The target was HxlR, a helix-turn-helix transcriptional activator from Enterobacterales. Its binding site combined arginine-rich helices with neighbouring strands and a loop bearing proline and aromatic rings.

Target sequence: MELSDEQKEKFAAICSALSDEDDGLKREVLTHTGNRWSLSIIYALGTRGPLRHAELGRALAGVTQRMLTRTLRHLERDGLISRHDYQQKYPHPHVEYQLTPIGEGILLNMLPMWEWILSNAAAIRDSRERFGND

Starting minibinder, 89 residues long: QEELLDELQDLAGYLLTIQESDNPPSAEELEAMVDEYREGFRRMVDESGLSPSTKAAFGAKVDEALDAIARGEDIEPYIDELRAILEAQ

Here is the predicted structure of the unmutated complex.
């Protein structure tokens, strides 16, 4: 298979953007698409709508409170989710998280990549086994 | 009863977010914040549909979980124990 001239041009621009050592933003945003907790949060919010911390904790089997909190902070920092504090004091604060338009865009655009990965998982696993040693 | 567990986890997440912020509260401020919520949780336990013996055990464990939050400790062991108390009734 041969890339078109347009595809070559687009990939050259992507490689240039990823090589920008003074601006790591694009690389950092991409890491969310491969992070199990970030992906699971984005998916849960994209399919269920706004969720509280406890609801996200149940959706993410095995996540600790500390890891969930840290992951939520990183996603919020990067604008993929929004945090809504309803300013409720009794019996406790009411906070919900919601997927932003940027987060929706990442969820939808990473789907074809993950479908390809899943379809090729056996081949990738076989390659690792042939390559890996003790 | 699952709602009570969710409310505690929401509070834990809320306070942990504040503790890990750029301007975290002092230990004294955090303890005061936790104490403010303590009465509310005692009320939720008292107003629950739990049996009297379950209320006592659950309430004591909730207080322990709140103490752990005030000390900046992980609450997962306490959440596990609270869930076990609910499942045992």
């Amino acid at each position: 298979m041969e890339l078109s001239d347009e595809q070559k041009e687009k990939f050259a621009a992507i490689c240039s953007a990823l090589s920008d050592e003074d601006d790591g933003l694009k690389r950092e945003v991409l890491t969310h698409t491969g992070n199990r907790w970030s992906l699971s949060i984005i998916y849960a919010l994209g399919t269920r709508g706004p969720l509280r911390h406890a609801e996200l904790g149940r959706a993410l089997a095995g996540v600790t409170q500390r890891m969930l909190t840290r992951t939520l902070r990183h996603l919020e920092r990067d604008g993929l989710i929004s945090r809504h504090d309803y300013q409720q004091k009794y019996p406790h604060p009411h906070v919900e998280y919601q997927l932003t338009p940027i987060g929706e865009g990442i969820l939808l655009n990473m789907l074809p990549m993950w479908e390809w990965i899943l379809s090729n998982a056996a081949a990738i696993r076989d390659s690792r086994e042939r390559f890996g040693n003790d | 009863q699952e709602e009570l567990l969710d409310e505690l986890q929401d509070l834990a997440g809320y306070l942990l977010t504040i503790q890990e912020s750029d301007n975290p509260p002092s230990a004294e401020e955090l303890e005061a914040m936790v104490d403010e919520y303590r009465e509310g949780f005692r009320r939720m336990v008292d107003e629950s549909g739990l049996s009297p013996s379950t209320k006592a055990a659950f309430g004591a464990k909730v207080d322990e979980a709140l103490d752990a939050i005030a000390r900046g400790e992980d609450i997962e062991p306490y959440i596990d124990e609270l869930r076990a108390i609910l499942e045992a009734q």

The binder's first helix supplied most of the starting interface, running from target Arg52 and Arg58 to Arg70 and Arg73. Its second helix met target His92 and Pro93, while binder residues 74 to 76 lay beside target Thr64, Gln65 and Arg66. Each mutant was made from the best design so far, called the parent, and all changes were in the binder. All structures and binding effects were computed, and only experiments could confirm them.

## Mutant 1: position 74

The change p.Asp74Phe was expected to leave affinity about the same. This loop residue traded a salt bridge with target Arg66 for packing against that arginine, perhaps an even exchange, since aromatic rings can also interact well with arginine. The starting design remained the parent.

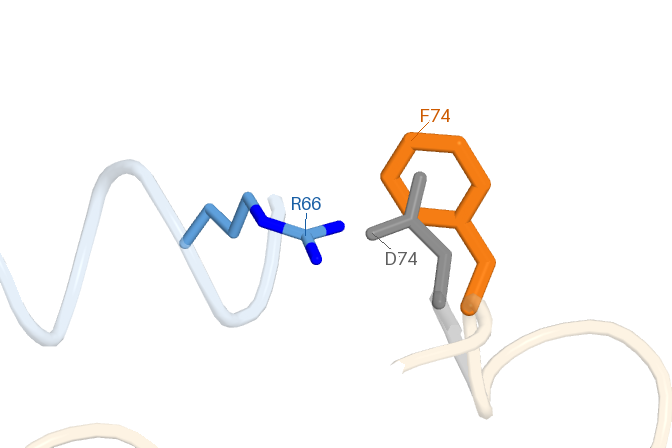
The p.Asp74Phe change beside target Arg66, with the old side chain gray, the new one orange and the target blue. In every panel, a dashed line is a polar contact in that particular model; a bond that most other predictions lack is treated as absent in the text.

## Mutant 2: positions 9 and 20

Together, p.Gln9Glu + p.Glu20Leu were expected to enhance affinity. In the first helix, residue 9 stayed against target Ala54, while residue 20 gave up salt bridges to target Arg66 and Arg70 and settled against Arg73, keeping its backbone hydrogen bond there. Leucine may have suited arginine's hydrocarbon stem, but neither change was tested alone. Both were carried forward.

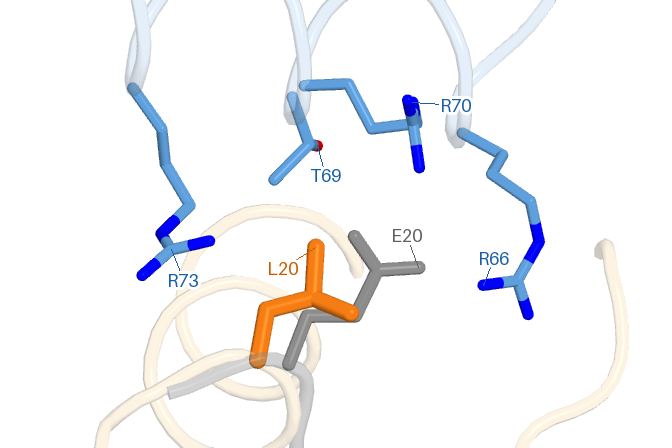
The p.Glu20Leu change with target Arg66, Thr69, Arg70 and Arg73.

## Mutant 3: position 20

Reduced affinity was predicted for p.Leu20Val, so leucine stayed. Both the packing and the backbone hydrogen bond to target Arg73 persisted, leaving the result unexplained by contacts. The shorter, beta-branched valine may have fitted less snugly or suited the helix less well.

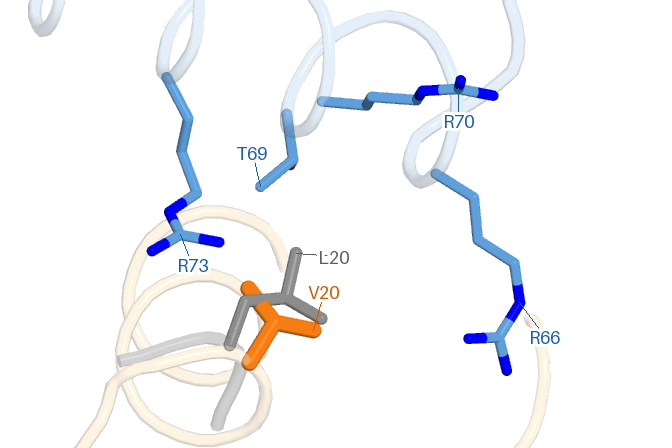
The p.Leu20Val change among target Arg66, Thr69, Arg70 and Arg73.

## Mutant 4: position 76

The change p.Glu76Ser was expected to enhance affinity and entered the parent. Glutamate, in the fourth helix, had rested against target Thr64 and Gln65 and hydrogen-bonded to the latter's backbone. Serine made no lasting contact, though binder Leu20 now reached target Thr69. Possibly, holding a flexible, charged side chain there had cost more than its contacts returned.

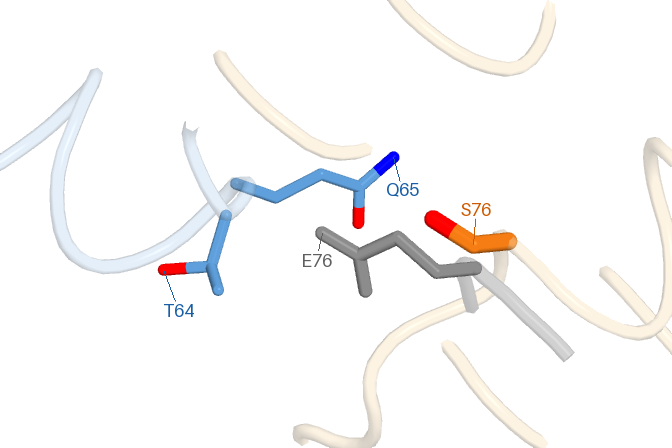
The p.Glu76Ser change near target Thr64 and Gln65.

## Mutant 5: position 16

With p.Leu16Ala, affinity was expected to fall. From the first helix, leucine had spanned target Gln65, Arg66 and Thr69, whereas alanine reached only Thr69. A methyl group was probably too small to cover this patch, and the parent was kept.

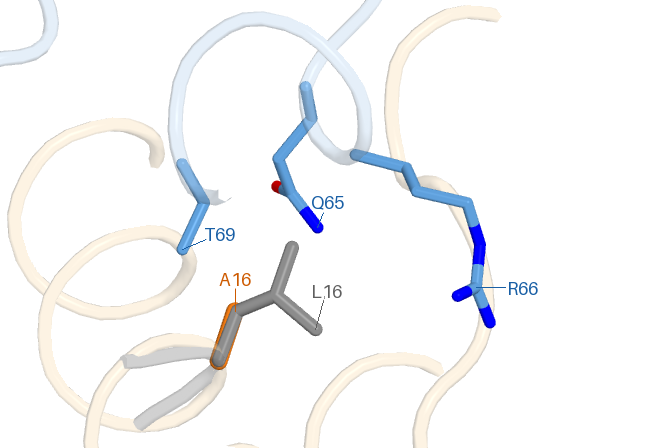
The p.Leu16Ala change facing target Gln65, Arg66 and Thr69.

## Mutant 6: position 10

The change p.Asp10Gln was expected to reduce affinity sharply. Glutamine retained this first-helix position's hydrogen bonds to the backbone of target His53 and Ala54 and added packing, but lost the salt bridge to target Arg52. Binder Glu3 and Asp6 also lost their bridges to that arginine. Charge apparently mattered more than extra contact, and Asp10 stayed.

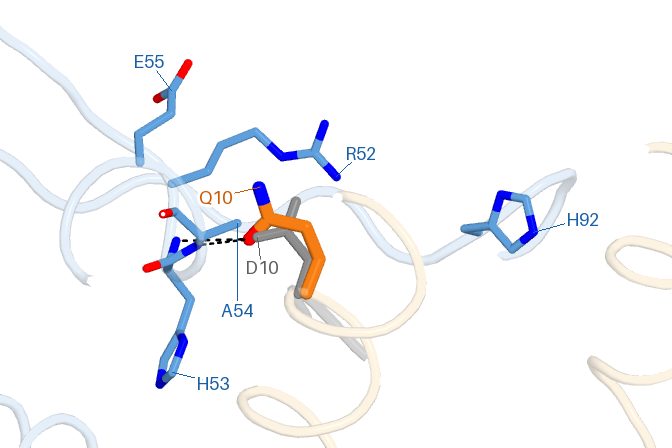
The p.Asp10Gln change with target Arg52, His53 and Ala54.

## Mutant 7: positions 12 and 75

Predicted affinity declined with p.Ala12Gly + p.Ile75Met, and neither was kept. Residue 12 only grazed target Gln65 before and after, while loop residue 75 lost its backbone hydrogen bond to it. Glycine may also have loosened the first helix, although the two effects could not be separated.

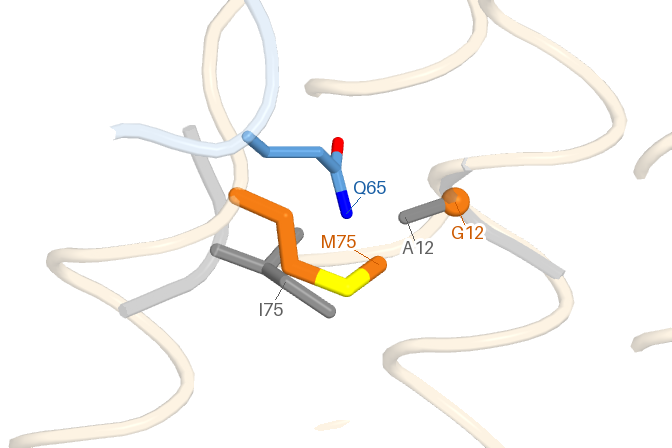
The p.Ala12Gly + p.Ile75Met changes around target Gln65.

## Mutant 8: positions 37 and 41

Little difference in affinity was expected from p.Tyr37Phe + p.Phe41Gln, so the parent stood. In the second helix, residue 37 lost target Pro91 but still lay against His92 and Pro93, and residue 41 remained peripheral. This suggested that the hydroxyl of binder Tyr37 was dispensable.

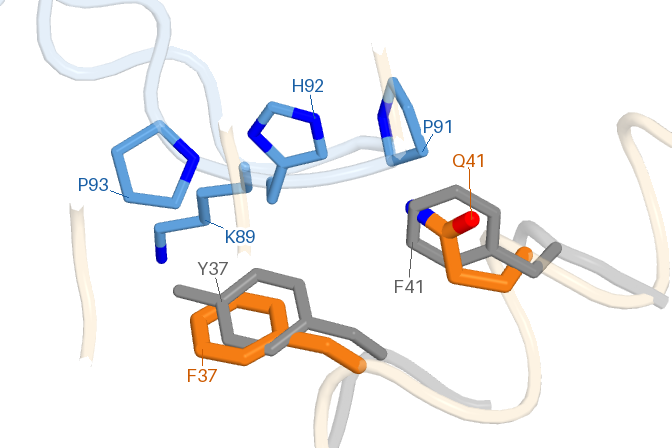
The p.Tyr37Phe + p.Phe41Gln changes beside target Pro91, His92 and Pro93.

## Mutant 9: position 16

The change p.Leu16Met left predicted affinity essentially level and was not adopted. Methionine lost touch with target Gln65 but, unlike alanine, covered both Arg66 and Thr69. A hydrophobic side chain of similar bulk seemed sufficient.

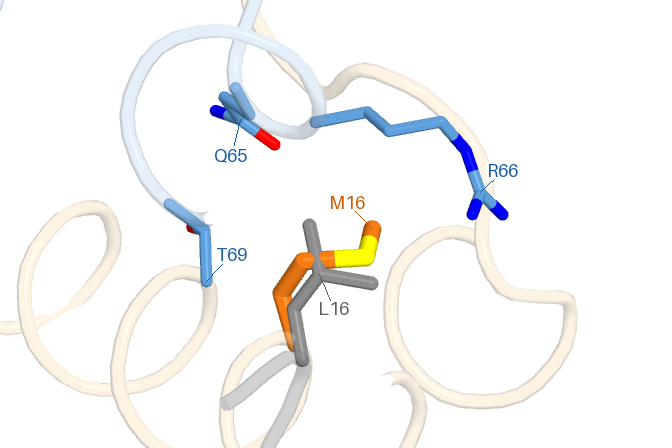
The p.Leu16Met change facing target Gln65, Arg66 and Thr69.

## Mutant 10: positions 9 and 74

A large reduction in affinity was expected from p.Glu9Asp + p.Asp74Arg, and both were dropped. Residue 9 still met target Ala54 and gained a backbone hydrogen bond to Gln65, while residue 74 lost only glancing contacts. These differences explained little. Aspartate may have weakened the helix, or arginine may have been repelled by the positively charged site.

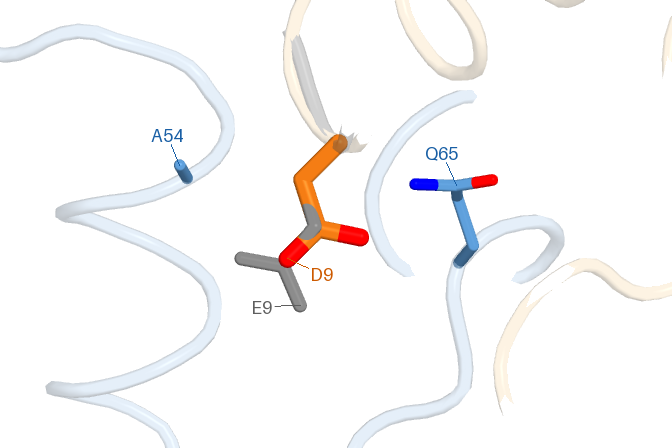
The p.Glu9Asp change with target Ala54 and Gln65.

## Mutant 11: positions 7 and 14

The pair p.Glu7Thr + p.Tyr14Phe was expected to preserve affinity, leaving the parent in place. In the first helix, threonine still touched target His92 without glutamate's hydrogen bond, and phenylalanine covered target Pro93 and Val95 as tyrosine had. Neither that bond nor the tyrosine hydroxyl appeared essential.

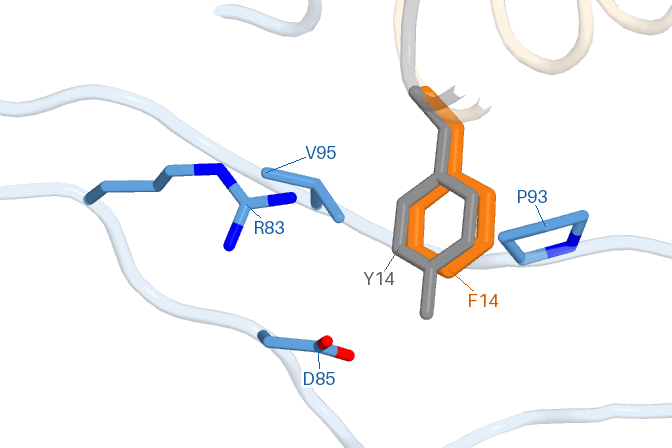
The p.Tyr14Phe change near target Pro93 and Val95.

## Mutant 12: positions 14 and 20

Combining p.Tyr14Trp + p.Leu20Tyr was expected to reduce affinity greatly. Tryptophan kept target Pro93 but lost Val95, while Tyr20 retained leucine's contacts with target Thr69 and Arg73. Either larger side chain might have fitted poorly, and neither was carried forward.

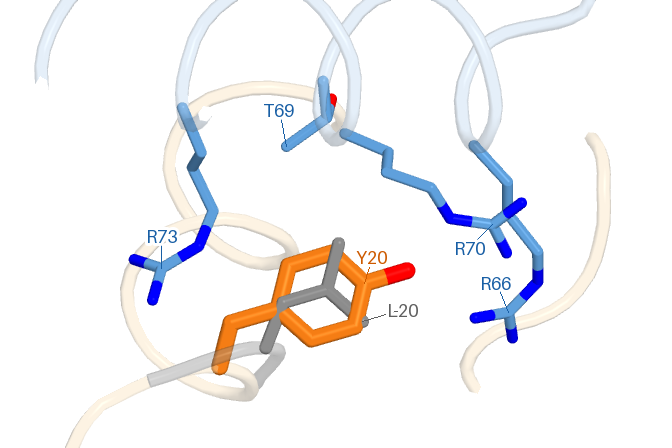
The p.Leu20Tyr change among target Arg66, Thr69, Arg70 and Arg73.

## Mutant 13: positions 27 and 31

No appreciable shift in affinity was predicted for p.Ala27Pro + p.Glu31Ala. Neither second-helix position engaged the target consistently before or after, which probably explained the tolerance. The parent was unchanged.

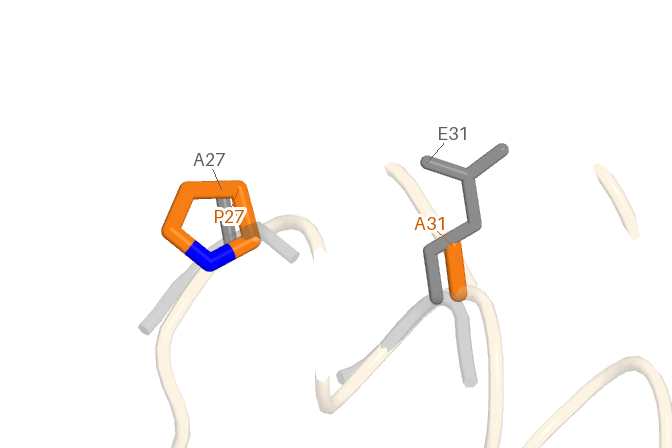
The p.Ala27Pro + p.Glu31Ala changes, with no target residue close enough to show.

## Mutant 14: position 20

The change p.Leu20Gln was expected to reduce affinity and was set aside. Glutamine maintained the contacts with target Thr69 and Arg73 and even added Arg70, so lost contact was not the explanation. Partly burying a polar amide may have been less favorable than burying leucine.

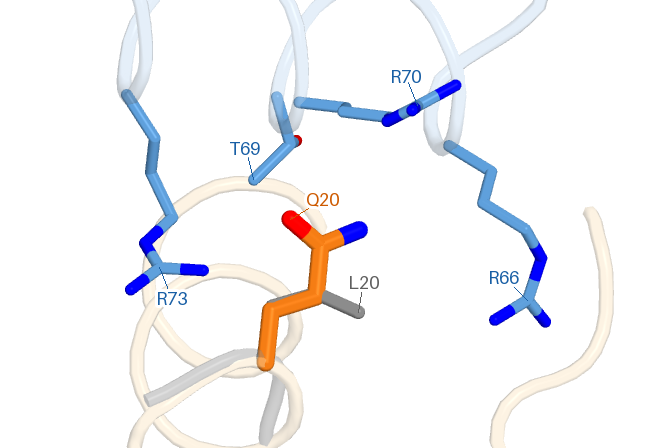
The p.Leu20Gln change with target Arg66, Thr69, Arg70 and Arg73.

## Mutant 15: positions 21 and 40

For p.Ser21Tyr + p.Gly40Ile, predicted affinity fell steeply, and the parent remained. Marginal contacts became closer packing, with loop residue 21 against target Arg73 and second-helix residue 40 against target Tyr90 and Pro91. However, binder Glu3, Leu16 and Leu20 lost contacts with target Arg52, Arg66 and Thr69, respectively. The added bulk may have displaced the first helix.

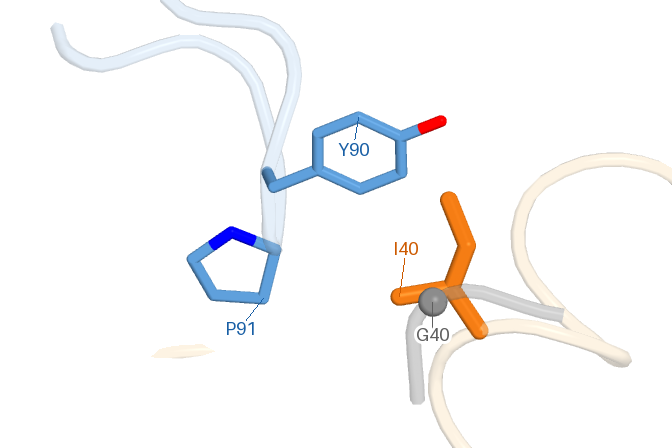
The p.Gly40Ile change beside target Tyr90 and Pro91.

## Mutant 16: position 14

Lower affinity was expected with p.Tyr14Glu, so tyrosine was retained. Glutamate still touched target Pro93 and Val95, but these nonpolar residues probably suited an aromatic ring better than a carboxylate, which is costly to remove from water.

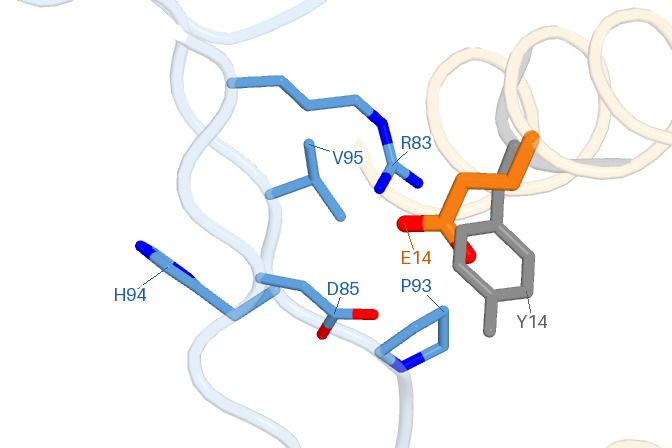
The p.Tyr14Glu change near target Arg83, Asp85, Pro93 and Val95.

## Mutant 17: position 17

The change p.Thr17Asp was expected to enhance affinity and gave the new parent. In the first helix, threonine had simply leaned against target Arg73. Aspartate formed salt bridges with target Arg73 and Arg83, plus a backbone hydrogen bond to Arg73. These attractions apparently outweighed the nearby negative charge of target Glu76.

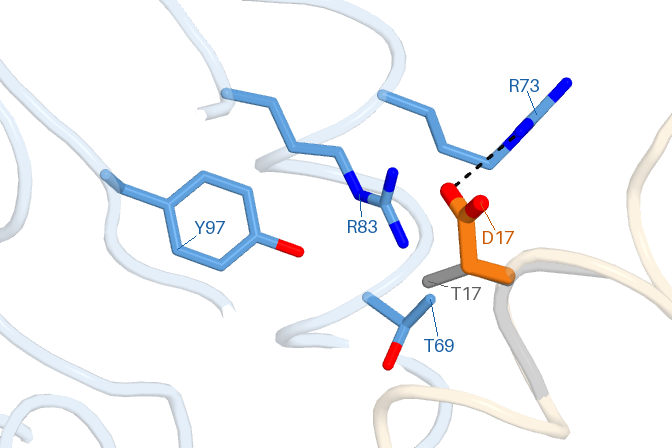
The p.Thr17Asp change with target Thr69, Arg73, Arg83 and Tyr97.

## Mutant 18: positions 6 and 16

The pair p.Asp6Glu + p.Leu16Pro was expected to reduce affinity severely and was discarded. Residue 6 kept its salt bridge to target Arg58 but lost Arg52 and Ala54 and approached the negatively charged target Glu55. Proline only brushed target Thr69, giving up leucine's packing, and, lacking a backbone amide hydrogen, may have disrupted the first helix. Either change could have been responsible.

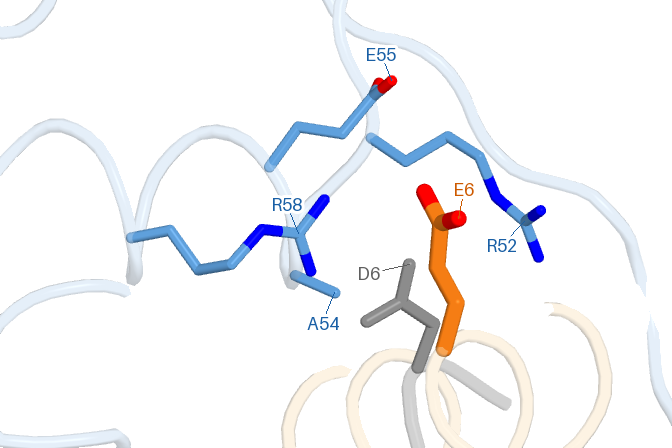
The p.Asp6Glu change among target Arg52, Ala54, Glu55 and Arg58.

## Mutant 19: position 41

With p.Phe41Tyr, affinity was expected to hold steady, and the parent was kept. This second-helix ring exchanged a faint contact with target Pro91 for one with His92, consistent with a minor role at the rim.

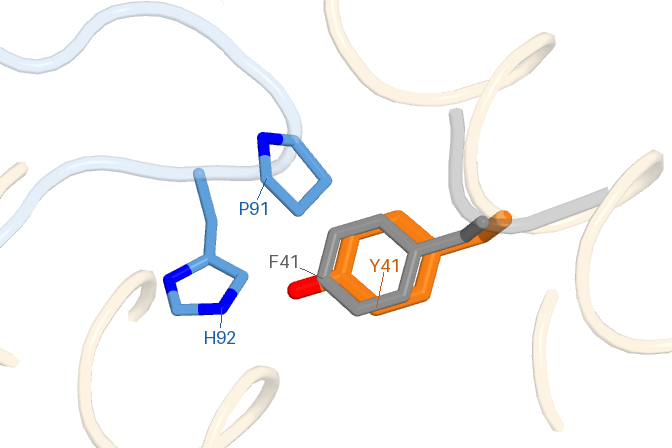
The p.Phe41Tyr change near target Pro91 and His92.

## The resulting design

The best design carried p.Gln9Glu + p.Thr17Asp + p.Glu20Leu + p.Glu76Ser. Together, these were expected to enhance affinity greatly over the start, and the interface was modelled with confidence.

Final sequence: QEELLDELEDLAGYLLDIQLSDNPPSAEELEAMVDEYREGFRRMVDESGLSPSTKAAFGAKVDEALDAIARGEDISPYIDELRAILEAQ

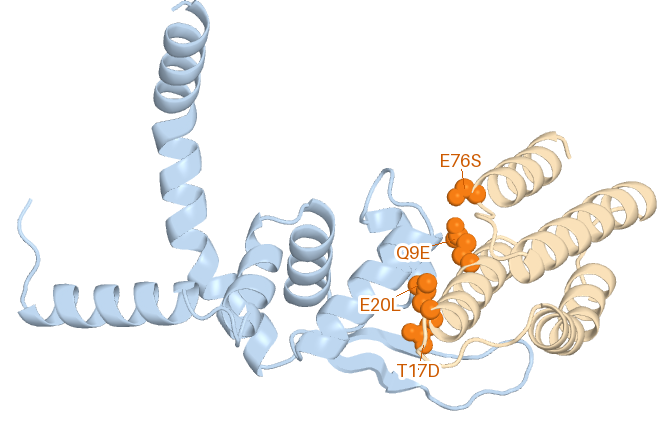
The final complex, with the target pale blue, the binder pale orange and side chains that differ from the start as orange spheres.

The predictions favored a first helix that placed acidic side chains beside the target's arginines. Binder Asp10 paired with target Arg52, and Asp17 with target Arg73 and Arg83, each supported by a single-change mutant. Binder Asp6 bridged target Arg52 and Arg58, though it was never changed alone.

They also favored well-sized hydrophobic groups: tyrosine or phenylalanine at binder position 14 over target Pro93 and Val95, leucine or methionine at 16 against target Arg66 and Thr69, and leucine at 20 against target Thr69 and Arg73. Either tyrosine or phenylalanine served at binder position 37, and serine was preferred to glutamate at 76.

In the binder, the predictions argued against neutralizing position 10, putting an acid at 14, shrinking 16, or using valine or glutamine at 20. Less certainly, because the changes came in pairs, they disfavored new glycine or proline in the first helix, aspartate at 9 with arginine at 74, and extra bulk at 14, 20, 21 or 40, even where it added contacts.